# Designing an antibody against a DUF5348 domain-containing protein from Nocardiopsis

The target is a DUF5348 domain-containing protein from Nocardiopsis.

Target sequence: MTGTLITKKSDIPASGRLGVWQGGEFSWYPHDAHEGYYYCQILGDGGDVVWRTTFDGRFLRELIMWKVERGLFRRRCEPLHTTQQVTRDR

Starting heavy and light chains, each numbered sequentially from its first residue: VH: QVQLVQSGAEVKKPGASVKVSCKASGYTFTGYEISWVRQAPGQGLEWMGVIFDDGITNYAQKLQGRVTMTTDTSTSTAYMELRSLRSDDTAVYYCARKDHHPSQVWGQGTTVTVSS VL: DIQMTQSPSSLSASVGDRVTITCRASEDVAFLLSWYQQKPGKAPKLLIYAAKYLQTGVPSRFSGSGSGTDFTLTISSLQPEDFATYYCQQSLTPPTFGQGTKLEIK

Every effect described here rests on how a structure prediction model rated the interface; the poses, like the outcomes, were computed and never measured.

## 1. Heavy D54->G with light A30->Q and L32->R

The first variant combined three substitutions, D54->G in heavy CDR-H2 and A30->Q and L32->R in light CDR-L1, and was computed to be strongly unfavorable. The starting design stayed the running best. In it, heavy D54 formed a salt bridge with target R52, light A30 packed against target W66, and light L32 sat against target F55 and L63. The variant's pose was too uncertain to show what replaced those contacts. A likely reason is charge: glycine gave up the acid facing R52, while arginine brought a charge to a greasy patch.

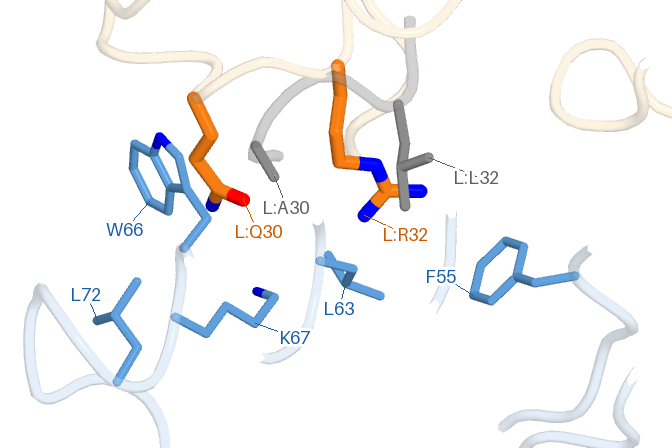
Light L32->R and A30->Q, with the old side chains in gray, the new ones in orange, and target residues F55, L63, W66, K67 and L72 in blue. Here and below, any dashes link polar atoms that lie close in one sampled model; the text follows the consensus of the predictions, so the two can differ.

## 2. Heavy F52->K with light L32->V and Y53->W

Next came F52->K in heavy CDR-H2, L32->V in CDR-L1 and Y53->W in CDR-L2. Together they were predicted to be harmful, so nothing was carried forward. Heavy F52 had packed against target Y39, R52, T53 and T54; light L32 had touched F55 and L63; light Y53 had hydrogen-bonded to R58 and packed on F59. Again the new pose could not be trusted in detail. Lysine probably suited its site poorly, since it put a positive charge near target R52, but the trio was not separated.

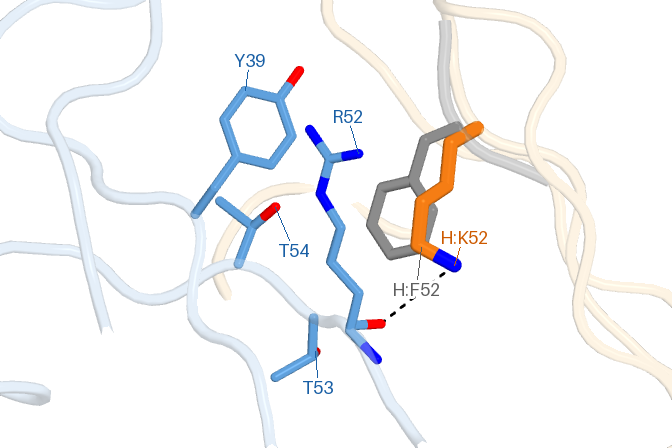
Heavy F52->K near target residues Y39, R52, T53 and T54.

## 3. Heavy G31->H and F52->Y with light L92->D

This variant joined G31->H in heavy CDR-H1, F52->Y in CDR-H2 and L92->D in light CDR-L3. The set was computed to be favorable, and all three substitutions entered the running best.

Heavy G31 had made a backbone hydrogen bond to target H34; H31 instead used its side chain to bond to the backbone of A33, and packed there too. Heavy Y52 kept its packing on R52 and added a hydrogen bond to that residue's backbone, though it gave up Y39, T53 and T54. Light L92 had packed on L63 and K67 and bonded to W51 through its backbone; D92 formed a salt bridge with K67. Opposite charges plausibly made that last exchange worthwhile, although no single substitution can claim the gain.

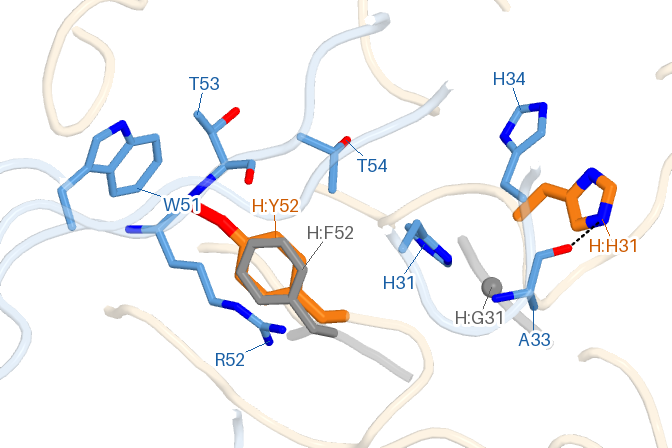
Heavy F52->Y and G31->H near target residues H31, A33, H34, W51, R52, T53 and T54.

## 4. Light Y49->T, D92->S and P94->S

Three light-chain substitutions followed: Y49->T in the framework, and D92->S and P94->S in CDR-L3. The combination was predicted to be very harmful, and the running best was left alone. Light Y49 had packed on target F59, and T49 held no lasting contact. Light S92 lost the salt bridge with K67 and only grazed I42, W51 and K67. Light P94 had packed on W51, where S94 made just a glancing touch. Smaller, uncharged side chains probably left both the aromatic residues and the lysine poorly matched.

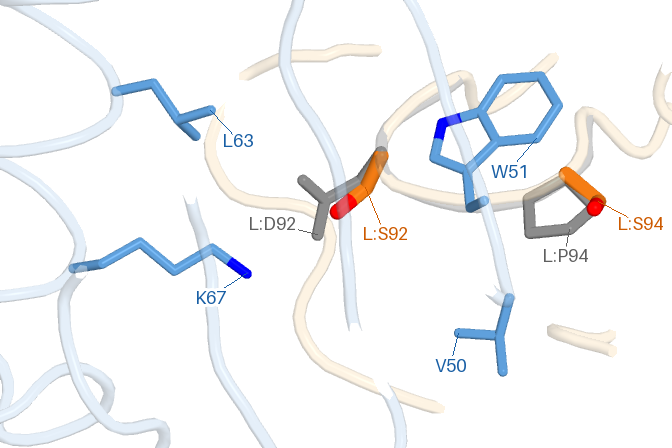
Light D92->S and P94->S near target residues V50, W51, L63 and K67.

## 5. Heavy D54->E with light F31->Y and D92->T

Here D54->E in heavy CDR-H2 was paired with F31->Y in light CDR-L1 and D92->T in CDR-L3. Modelled as a set, they were unfavorable, and the running best did not change.

Heavy E54 kept the negative charge but not the salt bridge with target R52. Light Y31 still packed on E62, L63 and W66, and its side chain gained hydrogen bonds to the backbones of F59 and L63. Light T92 swapped the K67 salt bridge for contacts with W21, Q22 and W51. Light D28 picked up a salt bridge with K67, yet light P94 and P95 both came away from W51. New bonds evidently did not make up for the rest, perhaps because two charged pairings had gone.

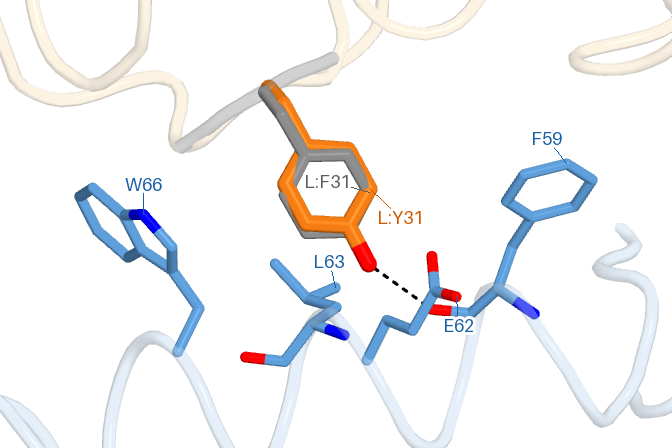
Light F31->Y near target residues F59, E62, L63 and W66.

## 6. Light D92->E

A single substitution came next, D92->E in light CDR-L3. It was computed to be unfavorable, so D92 remained in the running best. Both acids formed a salt bridge with target K67, so the listed contacts do not explain the drop. Glutamate is one carbon longer than aspartate, and the extra length may have fitted less well.

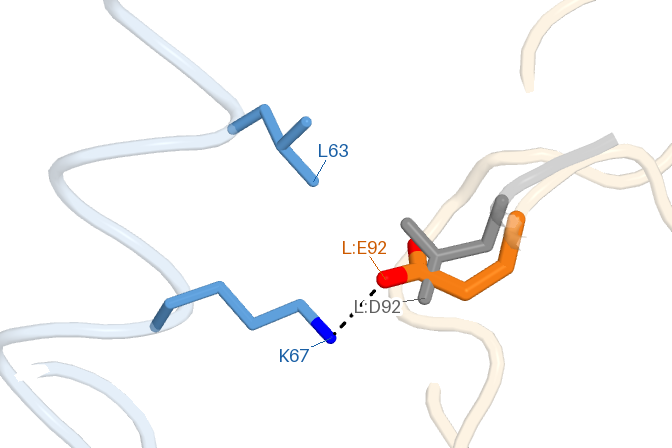
Light D92->E near target residues L63 and K67.

## 7. Heavy K98->Y with light F31->L and S91->F

K98->Y in heavy CDR-H3 was tested alongside F31->L in light CDR-L1 and S91->F in CDR-L3. The three were predicted to be harmful together, and none was kept. Heavy K98 had only brushed target T53 and T54, and Y98 had no stable contact at all. Light F31 had packed on E62, L63 and W66, while L31 merely grazed F59 and E62. Light F91 did find packing on F55 and F59, and light Y53 gained a hydrogen bond to E62. One plausible cost was the loss of an aromatic ring at light position 31.

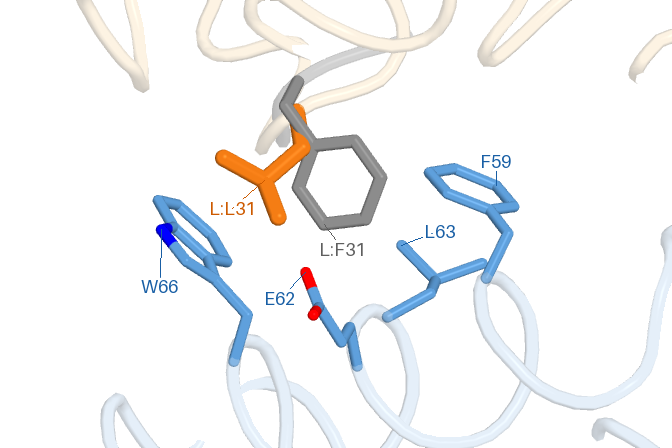
Light F31->L near target residues F59, E62, L63 and W66.

## 8. Heavy D99->Y, H100->Q and S103->F

All three substitutions in this variant lay in heavy CDR-H3: D99->Y, H100->Q and S103->F. As a group they were computed to be favorable, and Y99, Q100 and F103 joined the running best.

Heavy D99 had no settled contact, whereas Y99 packed on target Y37 and hydrogen-bonded to it. Heavy H100 had packed on F55; Q100 packed on Y37, F55 and F59 and paired backbone to backbone with T54. Position 103 lacked a steady contact before and after, so its part is unclear. A polar aromatic side chain probably suited Y37 better than a small acid did.

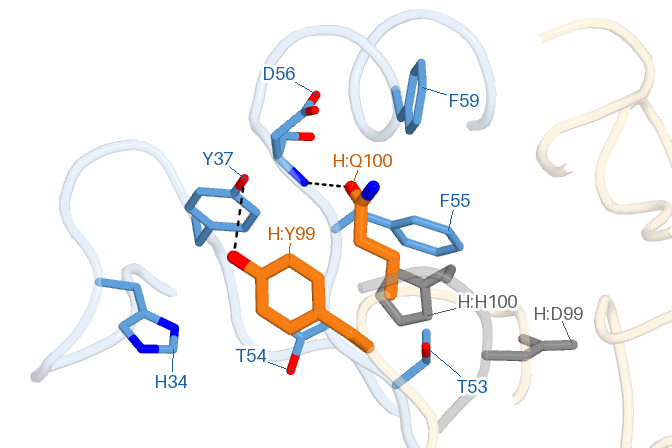
Heavy H100->Q and D99->Y near target residues H34, Y37, T53, T54, F55, D56 and F59, with the old binder laid onto the new pose.

## 9. Light L32->F, Y53->G and P94->G

This light-chain variant carried L32->F in CDR-L1, Y53->G in CDR-L2 and P94->G in CDR-L3. It was predicted to be very harmful, leaving the running best as it was. Light L32 had packed on target F55 and L63, and P94 on V50 and W51; Y53 had no steady contact in this pose. No reliable placement emerged for the replacements. Two glycines remove side-chain surface and add flexibility, which may have loosened the loops, but the effect of each substitution remains unknown.

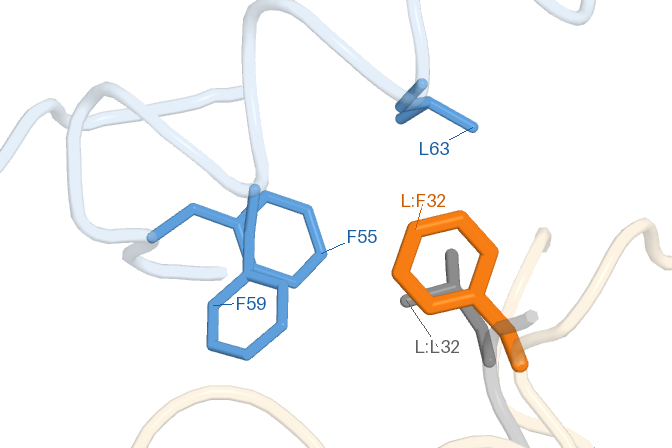
Light L32->F near target residues F55, F59 and L63.

## 10. Heavy K98->I, Y99->L and H101->F

Heavy CDR-H3 was altered again, with K98->I, Y99->L and H101->F. The trio was computed to be unfavorable, and the running best kept all three original residues. Heavy K98 lost its packing on target W51 and its hydrogen bond to T53. Y99 had packed on Y37 and bonded to it; L99 moved to W51, with backbone bonds to T53 and T54. H101 had only grazed T54 and F55, while F101 packed on F55. Leucine cannot replace a tyrosine's side-chain hydrogen bond, which may have contributed to the decline.

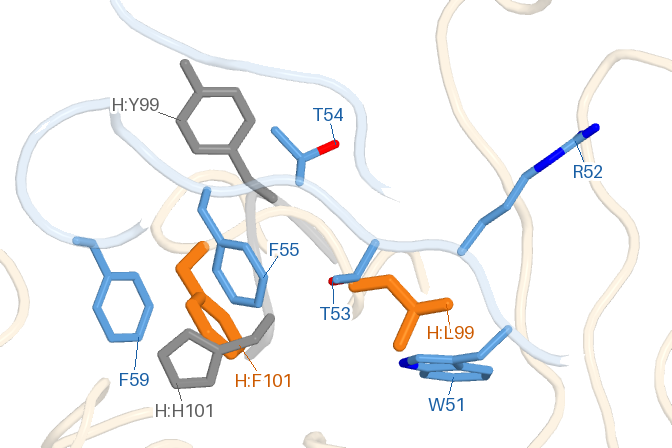
Heavy Y99->L and H101->F near target residues W51, R52, T53, T54, F55 and F59, with the old binder laid onto the new pose.

## 11. Heavy I56->V and Q100->L with light D92->S

The next variant brought together I56->V in heavy CDR-H2, Q100->L in CDR-H3 and D92->S in light CDR-L3. It was predicted to be harmful, so nothing moved forward. Heavy V56 lost I56's packing on target V49 and just skimmed R52. Heavy L100 packed on D56 and F59 but gave up Y37, F55 and the backbone pairing with T54. Light S92 again lacked the salt bridge with K67. Heavy E33, N58 and K98 all gained contacts, which apparently did not compensate. The missing charge at light position 92 is one likely factor.

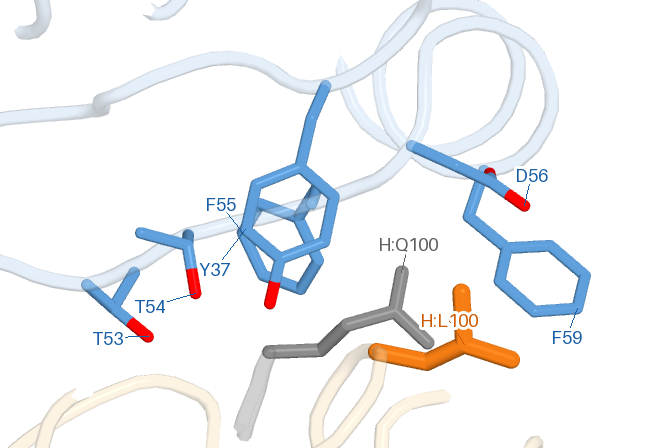
Heavy Q100->L near target residues Y37, T53, T54, F55, D56 and F59.

## 12. Light S91->P

One substitution was made here, S91->P in light CDR-L3, and it was computed to be strongly unfavorable. S91 stayed in the running best. Its backbone hydrogen bond to target W51 survived in P91, so the damage appeared elsewhere: light D92 lost its salt bridge with K67, light P94 left W51, and heavy K98 lost its bond to T53. Light T93 gained contacts with V50. Proline is rigid, and it may have reshaped the loop around it.

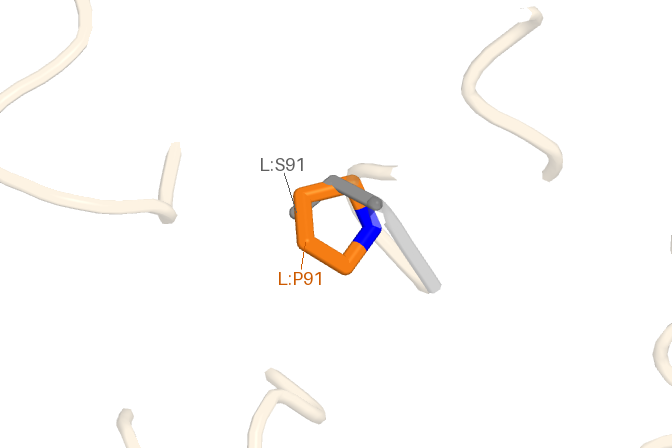
Light S91->P, with no target residue close enough to be drawn.

## 13. Heavy Y27->E and Y52->N with light F31->L

This variant paired Y27->E in heavy CDR-H1 and Y52->N in CDR-H2 with F31->L in light CDR-L1. The combination was predicted to be very harmful, and the running best stood. Heavy Y27 had no steady target contact. Heavy Y52 had packed on target R52 and bonded to its backbone, and light F31 had packed on F59, E62 and L63. The new pose was too unsure to read. Two aromatic rings at the interface were lost at once, a plausible but unseparated cause.

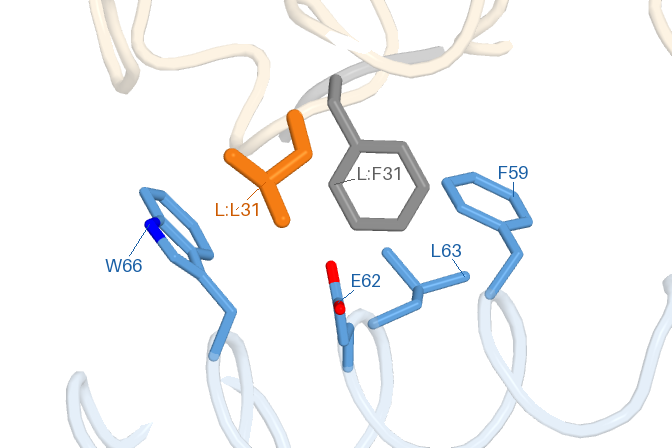
Light F31->L near target residues F59, E62, L63 and W66.

## 14. Heavy D54->N and N58->R with light S91->D

D54->N and N58->R, both in heavy CDR-H2, were joined by S91->D in light CDR-L3. Computed together, they were strongly unfavorable, and the running best was retained. Heavy N54 only grazed target R52, although neighboring D53 picked up a salt bridge with it. Heavy R58 kept the hydrogen bond to the backbone of V50 and added packing there. Light D91 lost the backbone bond to W51, and heavy Y99 came off Y37. Neutralizing D54 probably weakened its pairing with R52.

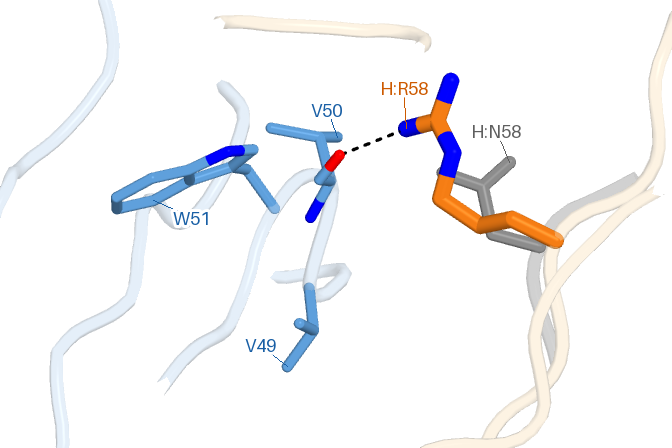
Heavy N58->R near target residues V49, V50 and W51.

## 15. Heavy H101->F

H101->F in heavy CDR-H3 was then tried by itself. It was predicted to be helpful, and F101 was carried into the running best. H101 had barely met target T54 and F55, whereas F101 packed on F55 and F59, at the price of heavy Y32's packing on H34. A greasy aromatic ring plausibly suited two phenylalanines. The same substitution had been part of the unfavorable tenth variant, made on the same background, so that decline came with K98->I, Y99->L or both.

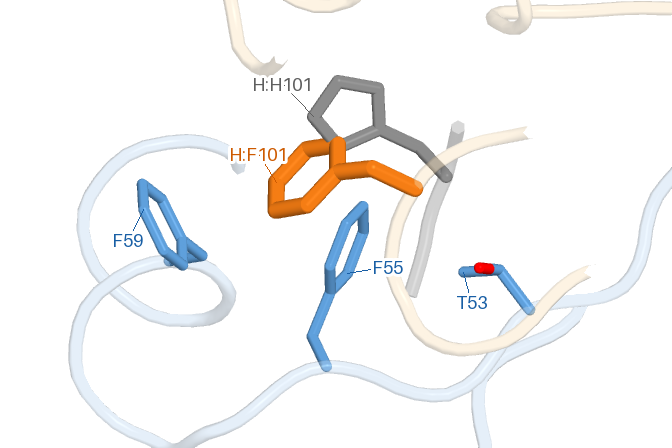
Heavy H101->F near target residues T53, F55 and F59.

## 16. Heavy D53->N with light Y49->Q and Y53->L

This set comprised D53->N in heavy CDR-H2, Y49->Q in the light framework and Y53->L in light CDR-L2. It was computed to be unfavorable, and the running best was unchanged. Heavy D53 had held a salt bridge with target R88; N53 only grazed R88 and Y39. Light Y49's slight touch on F59 disappeared with Q49, while L53 still packed on F59. Losing the negative charge opposite R88 is a reasonable explanation, though not an isolated one.

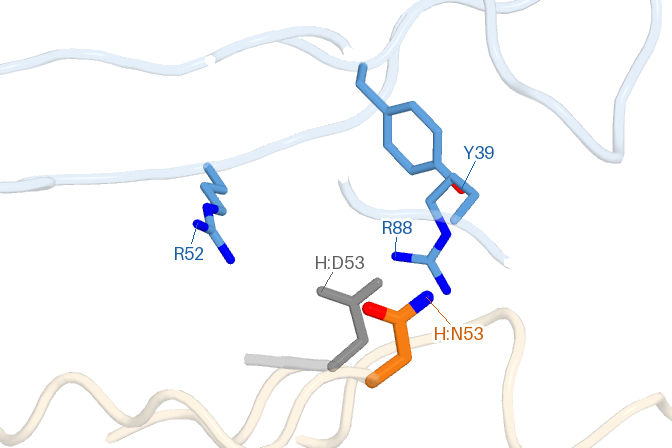
Heavy D53->N near target residues Y39, R52 and R88.

## 17. Heavy H31->G, K98->L and Y99->V

Three heavy-chain substitutions came next: H31->G in CDR-H1, with K98->L and Y99->V in CDR-H3. Together they were predicted to be harmful, so H31, K98 and Y99 remained. Heavy H31 had lightly touched target A33 and H34, and G31 lightly touched H31 and Y39. K98's faint contact with R52 and T53 vanished. Y99 had packed on H34, Y37 and T54 and bonded to H34; V99 reached only T54. Valine is smaller and has no polar group, which fits that loss.

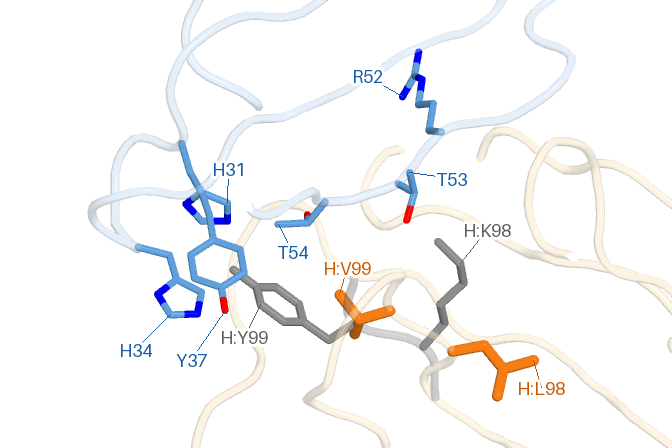
Heavy Y99->V and K98->L near target residues H31, H34, Y37, R52, T53 and T54.

## 18. Heavy H31->G, E33->Y and Q104->D

This variant held H31->G and E33->Y in heavy CDR-H1 and Q104->D in CDR-H3. The group was computed to be favorable, and G31, Y33 and D104 entered the running best. Heavy G31 made a backbone hydrogen bond to target T54. Heavy E33 had only brushed R52, while Y33 packed on R52 and T53. Position 104 had no steady contact either way. Heavy Y99 also gained bonds to H31, T53 and T54. Tyrosine's larger surface may have helped, but the three substitutions were never separated.

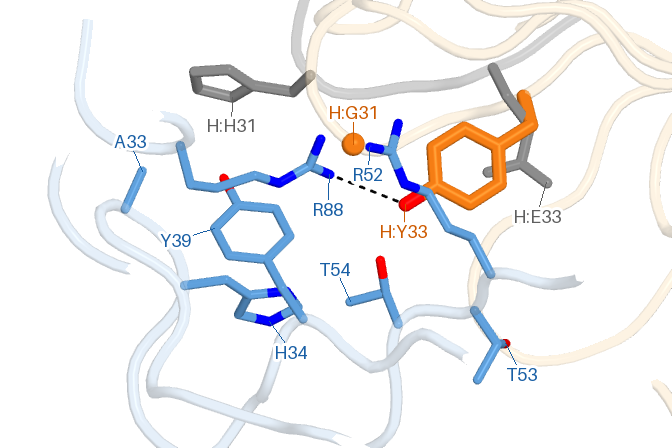
Heavy E33->Y and H31->G near target residues A33, H34, Y39, R52, T53, T54 and R88.

## The overall best and what this target wants

The eighteenth variant was the overall best, and was predicted to be far more favorable than the starting design.

Final heavy and light chains: VH: QVQLVQSGAEVKKPGASVKVSCKASGYTFTGYYISWVRQAPGQGLEWMGVIYDDGITNYAQKLQGRVTMTTDTSTSTAYMELRSLRSDDTAVYYCARKYQFPFDVWGQGTTVTVSS VL: DIQMTQSPSSLSASVGDRVTITCRASEDVAFLLSWYQQKPGKAPKLLIYAAKYLQTGVPSRFSGSGSGTDFTLTISSLQPEDFATYYCQQSDTPPTFGQGTKLEIK

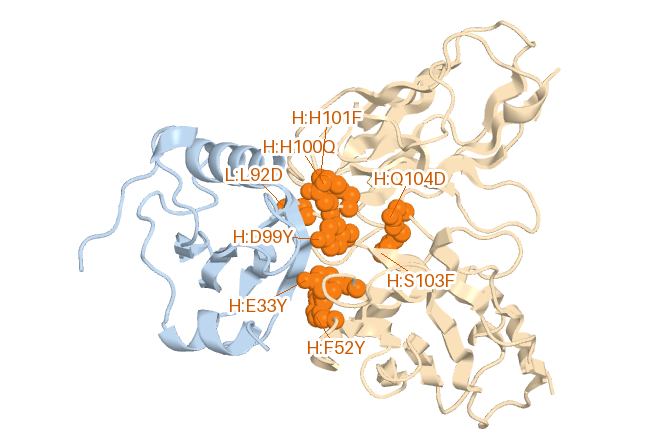
The whole final complex, with the target in pale blue, the binder in pale orange, and the side chains that differ from the start as orange spheres.

The predictions favored a binder that placed aromatic and greasy side chains on the target's hydrophobic patches and acids opposite its basic residues.

In heavy CDR-H3, the clearest lesson was F101, which helped on its own and packed on target F55 and F59. Y99 met H34, Y37 and T54, and both leucine and valine there belonged to unfavorable sets. Q100 arrived in a favorable set and bridged polar and aromatic neighbors. K98 bonded to T53 in the final pose; its tyrosine, isoleucine and leucine replacements all appeared in unfavorable company.

In heavy CDR-H2, D54 faced R52 and D53 faced R88. Every change tried at either position, even D54->E, came in an unfavorable combination, so keeping both aspartates is the cautious choice. Position 52 seemed to prefer tyrosine to lysine or asparagine. In CDR-H1, Y33 looked promising beside R52 and T53, while position 31 gave mixed results that depended on its partners.

On the light chain, D92 opposite K67 deserves the most care: glutamate alone was unfavorable, and serine and threonine fared poorly in combinations. S91 should not become proline, which was strongly unfavorable alone. F31 and L32 covered F59, E62 and L63, and no replacement at either appeared in a favorable set. Y49 and Y53 lay against F59, and P94 had often packed on W51; changes there likewise came only in unfavorable mixtures.

The things to avoid, then, are positive charge near R52, glycine or small polar residues where the target offers aromatic surface, and the loss of an acid facing R52, K67 or R88. Except where a substitution was tested alone, these remain predictions about combinations, not verdicts on single residues.